# Shaping a nanobody to an acidic, partly greasy site on an NTF2 family protein

This site asks a binder to cover exposed hydrophobic side chains while also satisfying nearby carboxylates and backbone groups, which are costly to pull out of water. The target is a nuclear transport factor 2 family protein from Defluviimonas, possibly just one domain of it, and the binder is a 118-residue nanobody.

Target: MTKLISAIVLPLAFVCEASAQESTEDVLMANLRGVGALDVDQILATYDDEATLITPTKIYSGRDAIRDFYEEFVQEFSQPDITMNSDGMNISGNTALLIWSGESPRNIYEYATETYIVESGKIVRHSFAGKITPKQ

Starting nanobody: QVQLQESGGGLVQAGGSLRLSCAASGTTLRDYALGWYRQAPGKEREFVATINPSGSTLYADSVKGRFTISRDNAKNTVYLQMNSLKPEDTAVYYCAVLSYGGTIGWYWGQGTQVTVSS

Predicted complex (target, then binder):
């Protein structure tokens, strides 16, 4: 007995946009869960093998280089008396923006931004910049 | 609301061992970063060790090779095994969980005194 599956007609553009935003949001939330758990393996699972992270002073090419960035982050935020605050988040298609602030014994993050570009369920591009004031 | 209770502190001779425990209530610790910190008299609180949900650990240089952090998710408990204790390890030891919500930061227990005599 052959079942005929009726096609549910959704506009291809609508389905692509909704799917892209849901995928981007899911990837961002998974990345942020890893960050909040100080878990570099969880964080890196959200990156493509050949992803790049661009910062004002260095470009981290590939997942292995991005690991070095997050290992330093985890060392800093394992210190006592740290805070991190989410100050805003916006997602449009495959692009996400996060605005945050925070503090550690080493730095004041007065205003920081992260931009993520997601393709095929992975972060392929990541840009980080902020006003970071070192502590003595 | 999370509550953390440390135990296992006390007086020990140099070269000895202690095992600290920290039981949590009000949350399940499985998905959180956990840590041990210490504060000696007249000093700032300092990092000792952390363990993340994947089981990866980080140690202060002063305790590497002597201290081991571990977690038992079924018992909702984090441990610090302290071996080869030195007088410099004398401090109040705090367990901590990296909190969630609007502001992320370490949430501390009440502390347990560890005193290492020479």
């Amino acid at each position: 007995m052959t079942k005929l599956i009726s096609a549910i007609v959704l506009p291809l553009a609508f389905v692509c946009e909704a799917s892209a935003q849901e995928s981007t949001e899911d990837v961002l939330m998974a990345n942020l869960r890893g960050v909040g758990a100080l878990d570099v393996d969880q964080i890196l699972a959200t990156y493509d093998d050949e992803a790049t992270l661009i910062t004002p002073t260095k470009i981290y090419s590939g997942r292995d280089a991005i690991r070095d960035f997050y290992e330093e982050f985890v060392q800093e935020f394992s210190q006592p008396d740290i805070t991190m605050n989410s100050d805003g988040m916006n997602i449009s298609g495959n692009t996400a923006l996060l605005i945050w602030s925070g503090e550690s014994p080493r730095n004041i993050y007065e205003y920081a931004t992260e931009t993520y570009i997601v393709e095929s369920g992975k972060i392929v591009r990541h840009s980080f910049a902020g006003k970071i004031t070192p502590k003595q | 609301q999370v509550q953390l209770q440390e135990s296992g502190g006390g007086l020990v001779q140099a070269g000895g061992s202690l095992r600290l425990s920290c039981a949590a209530s009000g949350t399940t610790l499985r998905d959180y970063a956990l840590g041990w910190y210490r504060q000696a008299p007249g000093k700032e609180r300092e990092f000792v060790a952390t363990i993340n949900p994947s089981g990866s650990t980080l140690y202060a240089d002063s305790v590497k090779g002597r201290f081991t952090i571990s977690r038992d998710n079924a018992k909702n408990t984090v441990y610090l095994q302290m071996n080869s204790l030195k007088p410099e390890d004398t401090a109040v030891y705090y367990c901590a969980v990296l909190s969630y919500g609007g502001t992320i930061g370490w949430y501390w227990g009440q502390g347990t005194q560890v005193t290492v005599s020479s």

All structures and binding effects here are inferred by computation, and none is an experimental observation. Numbering runs sequentially along each chain, not by an antibody scheme. Mutations are always in the nanobody, and each mutant is built on and compared with the template, meaning the best design so far.

At the start, CDR2 meets target D39, CDR3 lies against target L38 and I82 to N85, and the framework covers target S78 and P80.

## The CDR1 and CDR3 margins

The predicted affinity conferred by L29->I and G105->E exceeds that of the starting template. CDR1 position 29 has no stable target contact with either side chain. In CDR3, G105 grazes target I82, and the glutamate grazes T83 as well, while binder T103 stops packing on target N85. These contacts don't explain the gain, and both mutations carry forward.

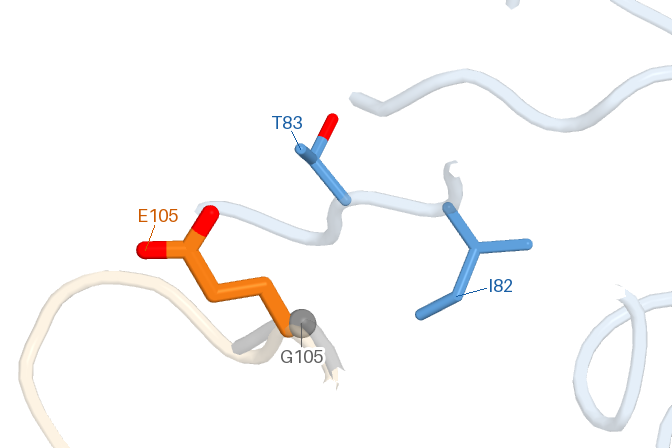
G105->E near target I82 and T83, with the old side chain gray, the new one orange and target residues blue. The close-ups each come from a single predicted structure, whose polar contacts are dashed; only those that persist from model to model count as bonds in the text.

Under Y32->K, the interface is predicted to become stronger. Neither residue at this CDR1 position holds a target contact, though binder G102 gains a backbone hydrogen bond with target S86. The effect may be indirect, through loop shape or a positive charge that suits an acidic target. K32 joins the template.

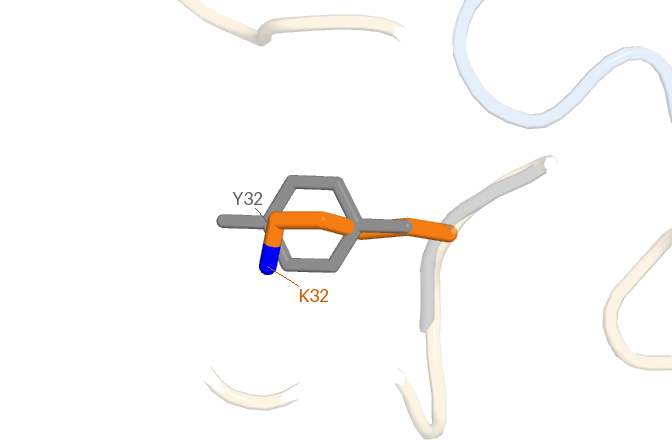
Y32->K, with no target residue close enough to draw.

## CDR2 and the hydrophobic patch under CDR3

The computed affinity of the mutant with S54->G, S56->L and L98->F comes out far behind the template's. In the template, CDR2's S54 hydrogen-bonds to target D39 through side chain and backbone, S56 grazes target D41, and CDR3's L98 packs on target L38. The mutant has no reliable docked model. Losing the S54 hydroxyl is a plausible cause, but the three mutations can't be separated.

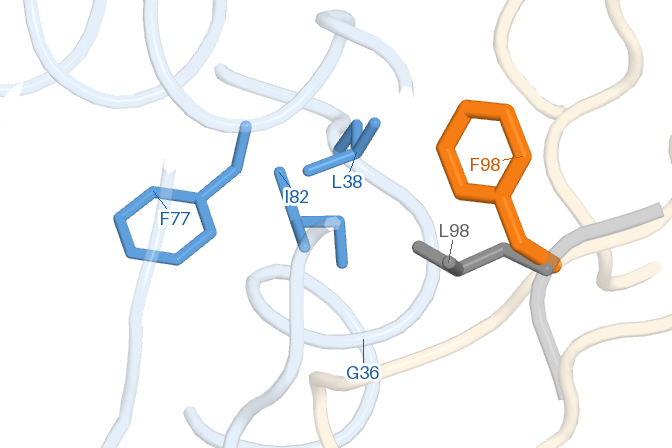
L98->F, laid onto the template's pose, with target G36, L38, F77 and I82.

In terms of predicted binding, N52->S is neither a gain nor a loss. The CDR2 asparagine hydrogen-bonds to the backbone of target L38, whereas serine bonds to D39, and both pack on D39. Binder T50 gains a hydrogen bond to target S78 and T103 packs on the target's strand, but the G102 bond goes. It looks like an even trade, and the template keeps N52.

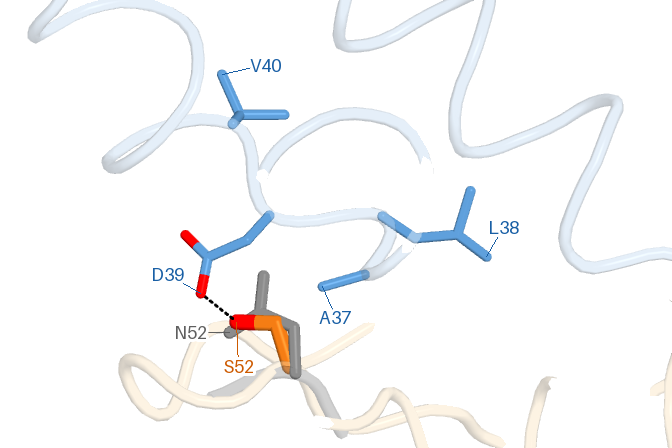
N52->S beside target A37, L38, D39 and V40.

With A33->F and W106->M, affinity is estimated to be close to the template's. In CDR1, phenylalanine keeps alanine's packing on target A37 and L38 and also reaches S78. CDR3's W106 packs on target L38 and I82 and hydrogen-bonds to the F77 and Q79 backbone, while methionine only packs on P80. Binder L98 now reaches target I82, so redistributed packing may cover for the tryptophan. Neither mutation is kept.

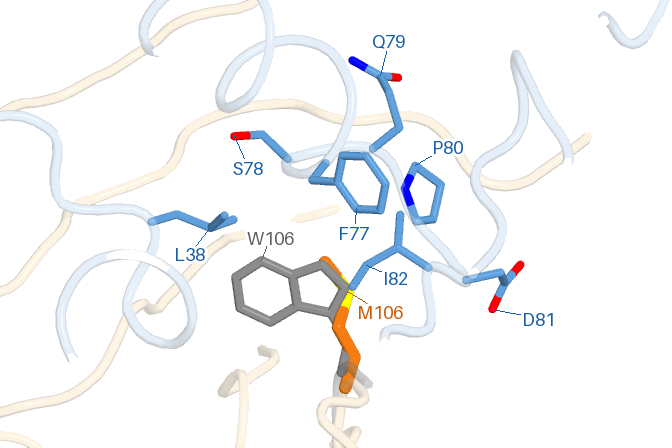
W106->M among target L38 and F77 through I82.

S56->D with L58->F likely makes a looser binder. Where serine merely grazes target D41, aspartate puts a negative charge near both D39 and D41. Further along CDR2, L58 packs on target V74 and Q75, but phenylalanine keeps only V74. Repulsion, reduced packing or both could be responsible.

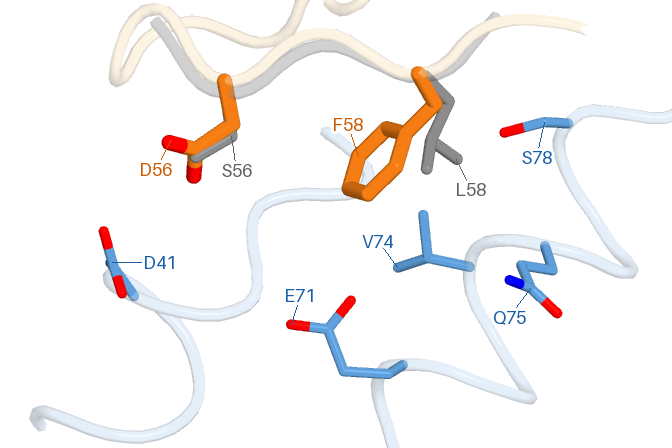
S56->D and L58->F with target D41, E71, V74, Q75 and S78.

The modelled affinity conferred by N52->H, L98->N and W106->N trails the template's by a wide margin. No dependable pose emerges. Two hydrophobic side chains that cover target L38 become small polar amides, which probably leaves that patch poorly buried, and histidine may also disturb the bond N52 makes to the L38 backbone.

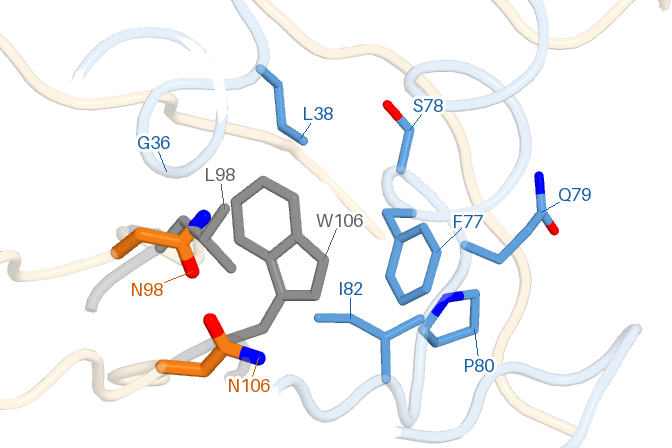
L98->N and W106->N, laid onto the template's pose, near target L38, F77 and I82.

## CDR2 and the target's strand edge

Under N52->W and I104->M, the interface is expected to become much weaker. In the template, CDR3's I104 pairs backbone to backbone with target M84 and packs on it. The mutant can't be placed with confidence. Tryptophan may be too big for N52's spot against target L38 and D39, and methionine lacks the beta branching that favors strand geometry.

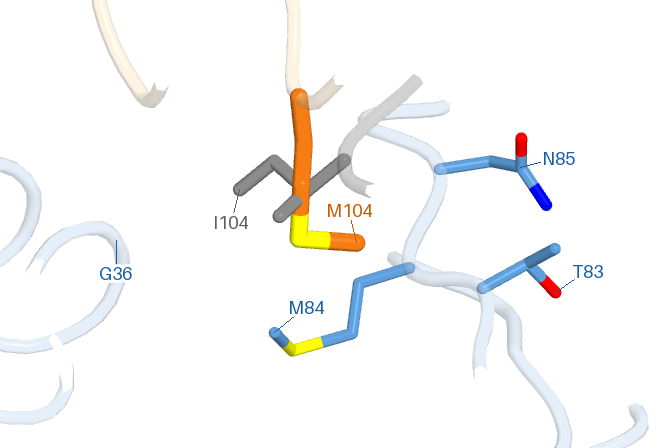
I104->M, laid onto the template's pose, with target G36, T83, M84 and N85.

The predicted affinity of the S56->E and I104->V mutant comes out even with the template's. Valine preserves both the backbone pairing and the packing with target M84. Glutamate sits near the like charges of target D39 and D41, but it also packs on D41, hydrogen-bonds to the V40 backbone and forms a salt bridge with target R67. Its extra reach over aspartate may let it offset the repulsion. The template stays.

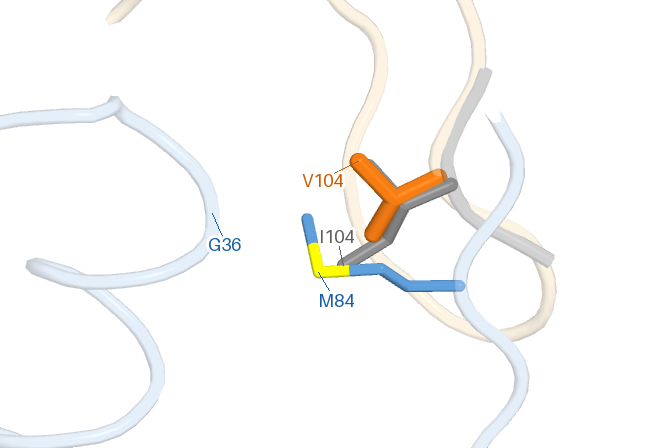
I104->V with target G36 and M84.

In terms of computed binding, N52->Y with L58->F is a large step backward. Tyrosine gives up the hydrogen bond to the target L38 backbone, instead packing on L38 and V74 and bonding to S78. Phenylalanine trades target V74 for S78. Binder A33 and W106 both lose their packing on target L38, which suggests that the added bulk pries the hydrophobic center apart.

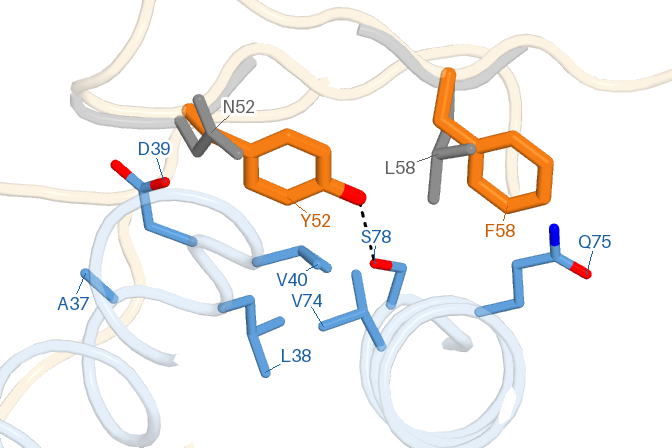
N52->Y and L58->F with target A37 through V40, V74, Q75 and S78.

With N52->S, S56->G and G101->F, affinity is estimated to be higher than the template's. S52 again bonds to target D39, and binder T50 bonds to and packs on target S78. G56 drops serine's glancing contact with D41, and CDR3 position 101 has no steady contact before or after. Binder Y100 loses target G36, and the G102 bond goes. Since N52->S alone is neutral, the gain presumably involves the other mutations, though the contacts don't show how. All three enter the template.

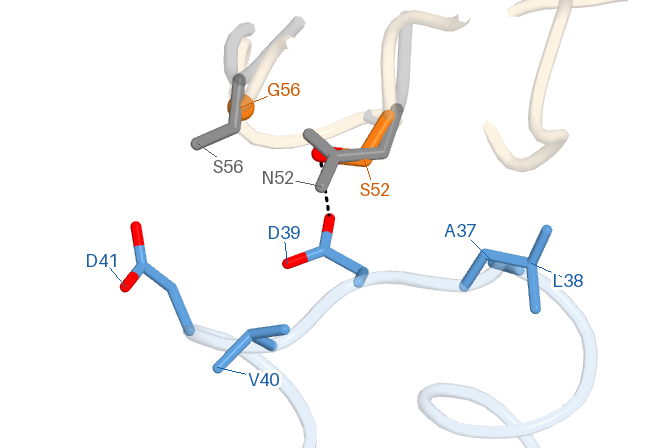
N52->S and S56->G beside target A37 through D41.

S54->T with E105->P likely makes a far looser binder. There is no trustworthy pose to inspect. Threonine's extra methyl may crowd the bonds S54 makes to target D39. E105 only brushes target I82 and T83, but proline could distort the backbone next to I104's pairing with M84.

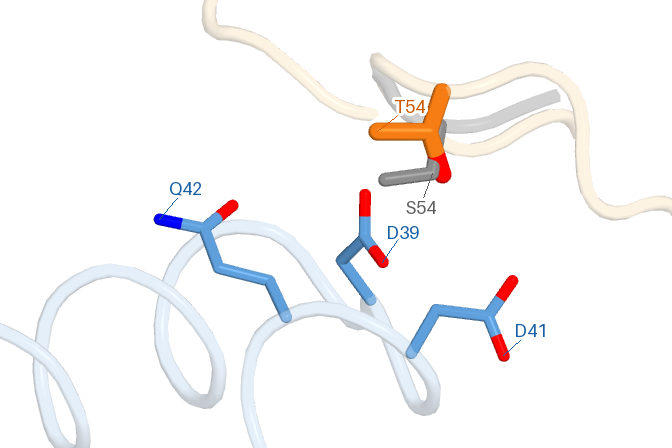
S54->T, laid onto the template's pose, near target D39, D41 and Q42.

The predicted affinity conferred by D31->E, L58->V and I104->V about equals the template's. CDR1 position 31 grazes target A37 either way, and V104 again holds onto target M84. The shorter V58 only brushes the V74 and Q75 side chains that leucine packs on, so that packing may be worth fairly little. None of the three is kept.

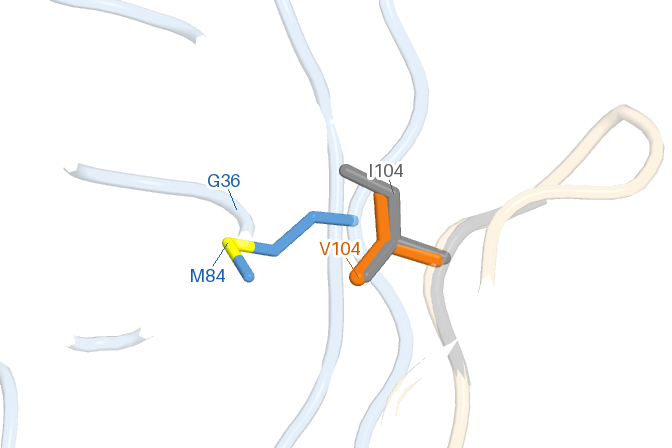
I104->V beside target G36 and M84.

## Around target D39 and the V74 helix

Under S54->P, the modelled interface becomes much weaker. Proline has neither a hydroxyl nor a backbone NH, so both hydrogen bonds to target D39 vanish and only packing remains. Binder S52 loses its bond to D39 too. As a lone mutation, this is good evidence that the carboxylate needs its donors, though proline may also reshape the loop.

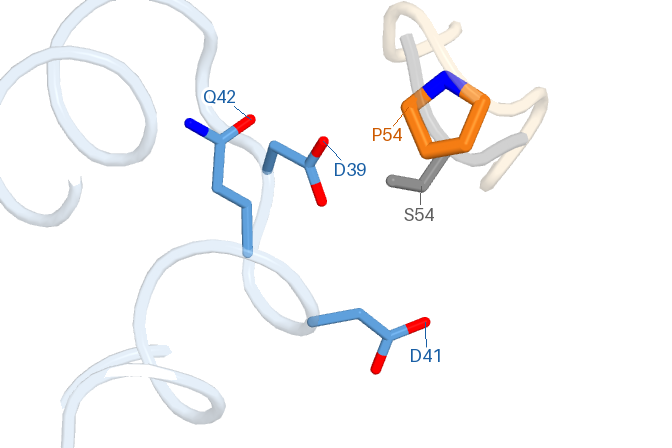
S54->P with target D39, D41 and Q42.

The expected affinity of the D31->G, S52->G and P53->I mutant comes out far behind the template's. Its binding geometry is uncertain. D31 hardly touches the target, but S52 donates to target D39, and P53 packs on A37 and D39. Removing a donor and a rigid proline together could plausibly loosen the CDR2 turn.

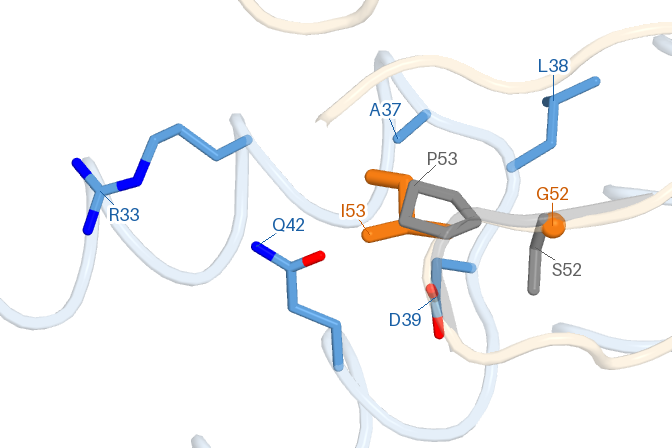
S52->G and P53->I, laid onto the template's pose, with target R33, A37, L38, D39 and Q42.

In terms of predicted binding, P53->E with L58->R is a major step backward. Each forms a salt bridge, E53 with target R33 and R58 with target E71. However, position 53 no longer packs on A37 and D39, position 58 keeps V74 but loses Q75, and binder Y37 stops packing on target S78. The new ion pairs apparently don't repay the lost fit.

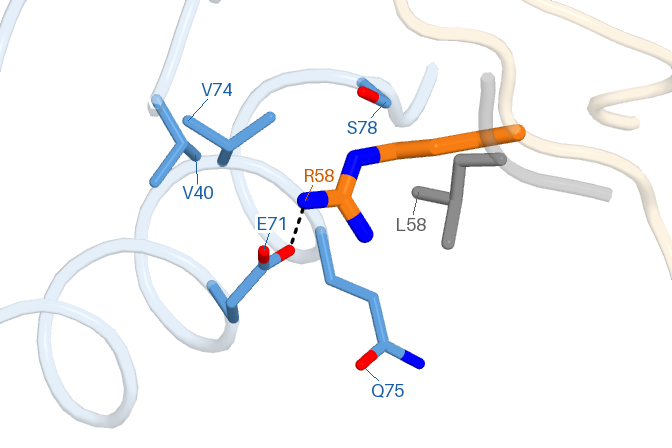
L58->R with target V40, E71, V74, Q75 and S78.

With S54->N and L58->I, affinity is estimated to be lower than the template's. Asparagine keeps both hydrogen bonds to target D39 and adds packing, while isoleucine keeps leucine's contacts with target V74 and Q75. The contacts offer no clear reason for the drop.

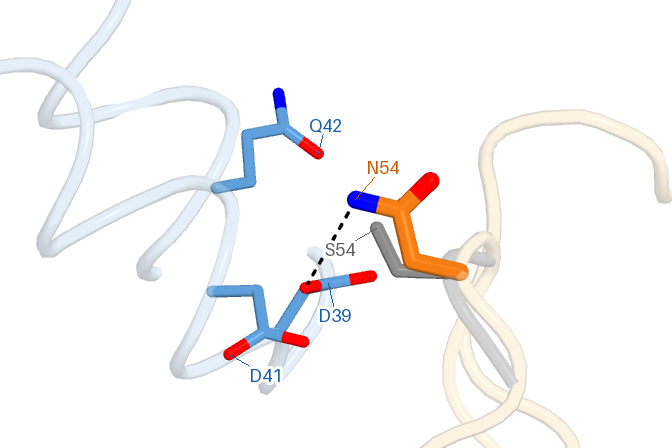
S54->N with target D39, D41 and Q42.

Combining L58->Y, L98->F and G102->L likely makes the binder neither tighter nor looser. Y58 packs only on target V74, F98 still packs on L38, and position 102 goes from grazing target N85 to grazing M29. The pose shifts, with binder Y100 gaining packing and a backbone bond at target G36 while A33, Y37 and T103 lose packing. Phenylalanine at 98 thus seems tolerable, at least in this company, but the template stays.

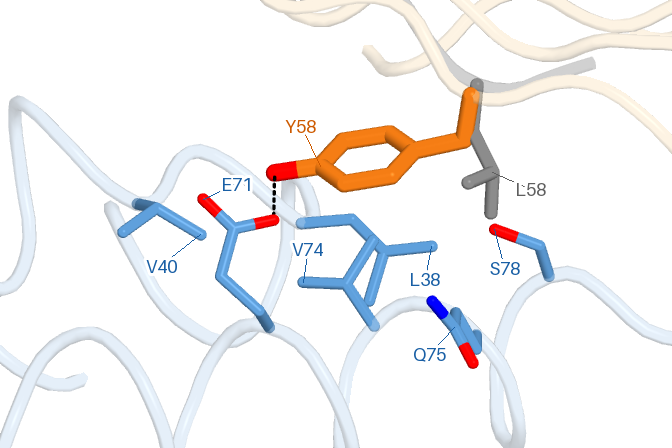
L58->Y with target L38, V40, E71, V74, Q75 and S78.

## What the target wants

The best design carries L29->I, Y32->K, N52->S, S56->G, G101->F and G105->E. It is predicted to bind far better than the start, with a confidently modelled interface.

Final nanobody: QVQLQESGGGLVQAGGSLRLSCAASGTTIRDKALGWYRQAPGKEREFVATISPSGGTLYADSVKGRFTISRDNAKNTVYLQMNSLKPEDTAVYYCAVLSYFGTIEWYWGQGTQVTVSS

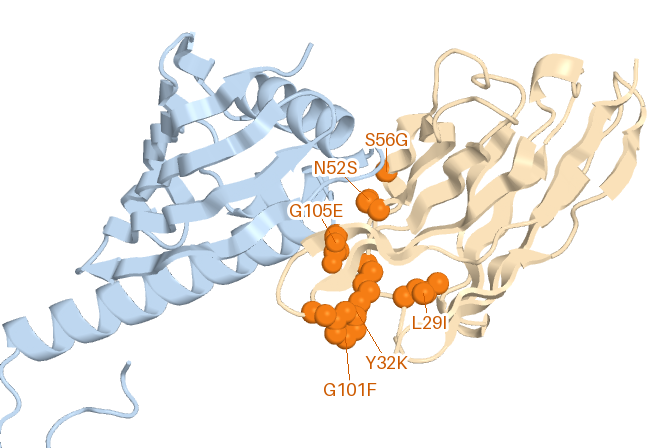
The final complex, with the target pale blue, the binder pale orange and side chains that differ from the start as orange spheres.

The predictions favor a compact CDR2 that donates hydrogen bonds around target D39, with serine or asparagine at 52, proline at 53 and serine at 54. They favor hydrophobic cover for target L38 and I82, supplied by binder A33, L98 and W106, and a beta-branched isoleucine or valine at 104 pairing with target M84, beside T103 on target T83 and N85. Binder Y37, F47, T50 and W108 hold target S78 and P80. Leucine suits position 58, though valine and tyrosine appear in neutral mutants. The margins matter too, since most retained mutations barely contact the target, if at all.

The clearest thing to avoid is proline at 54. On the weaker evidence of combined mutations, the predictions also disfavor aromatics or glycine at 52, other replacements for P53 or S54, small polar residues at 98 and 106 together, and an acid at 56 with no compensating partner.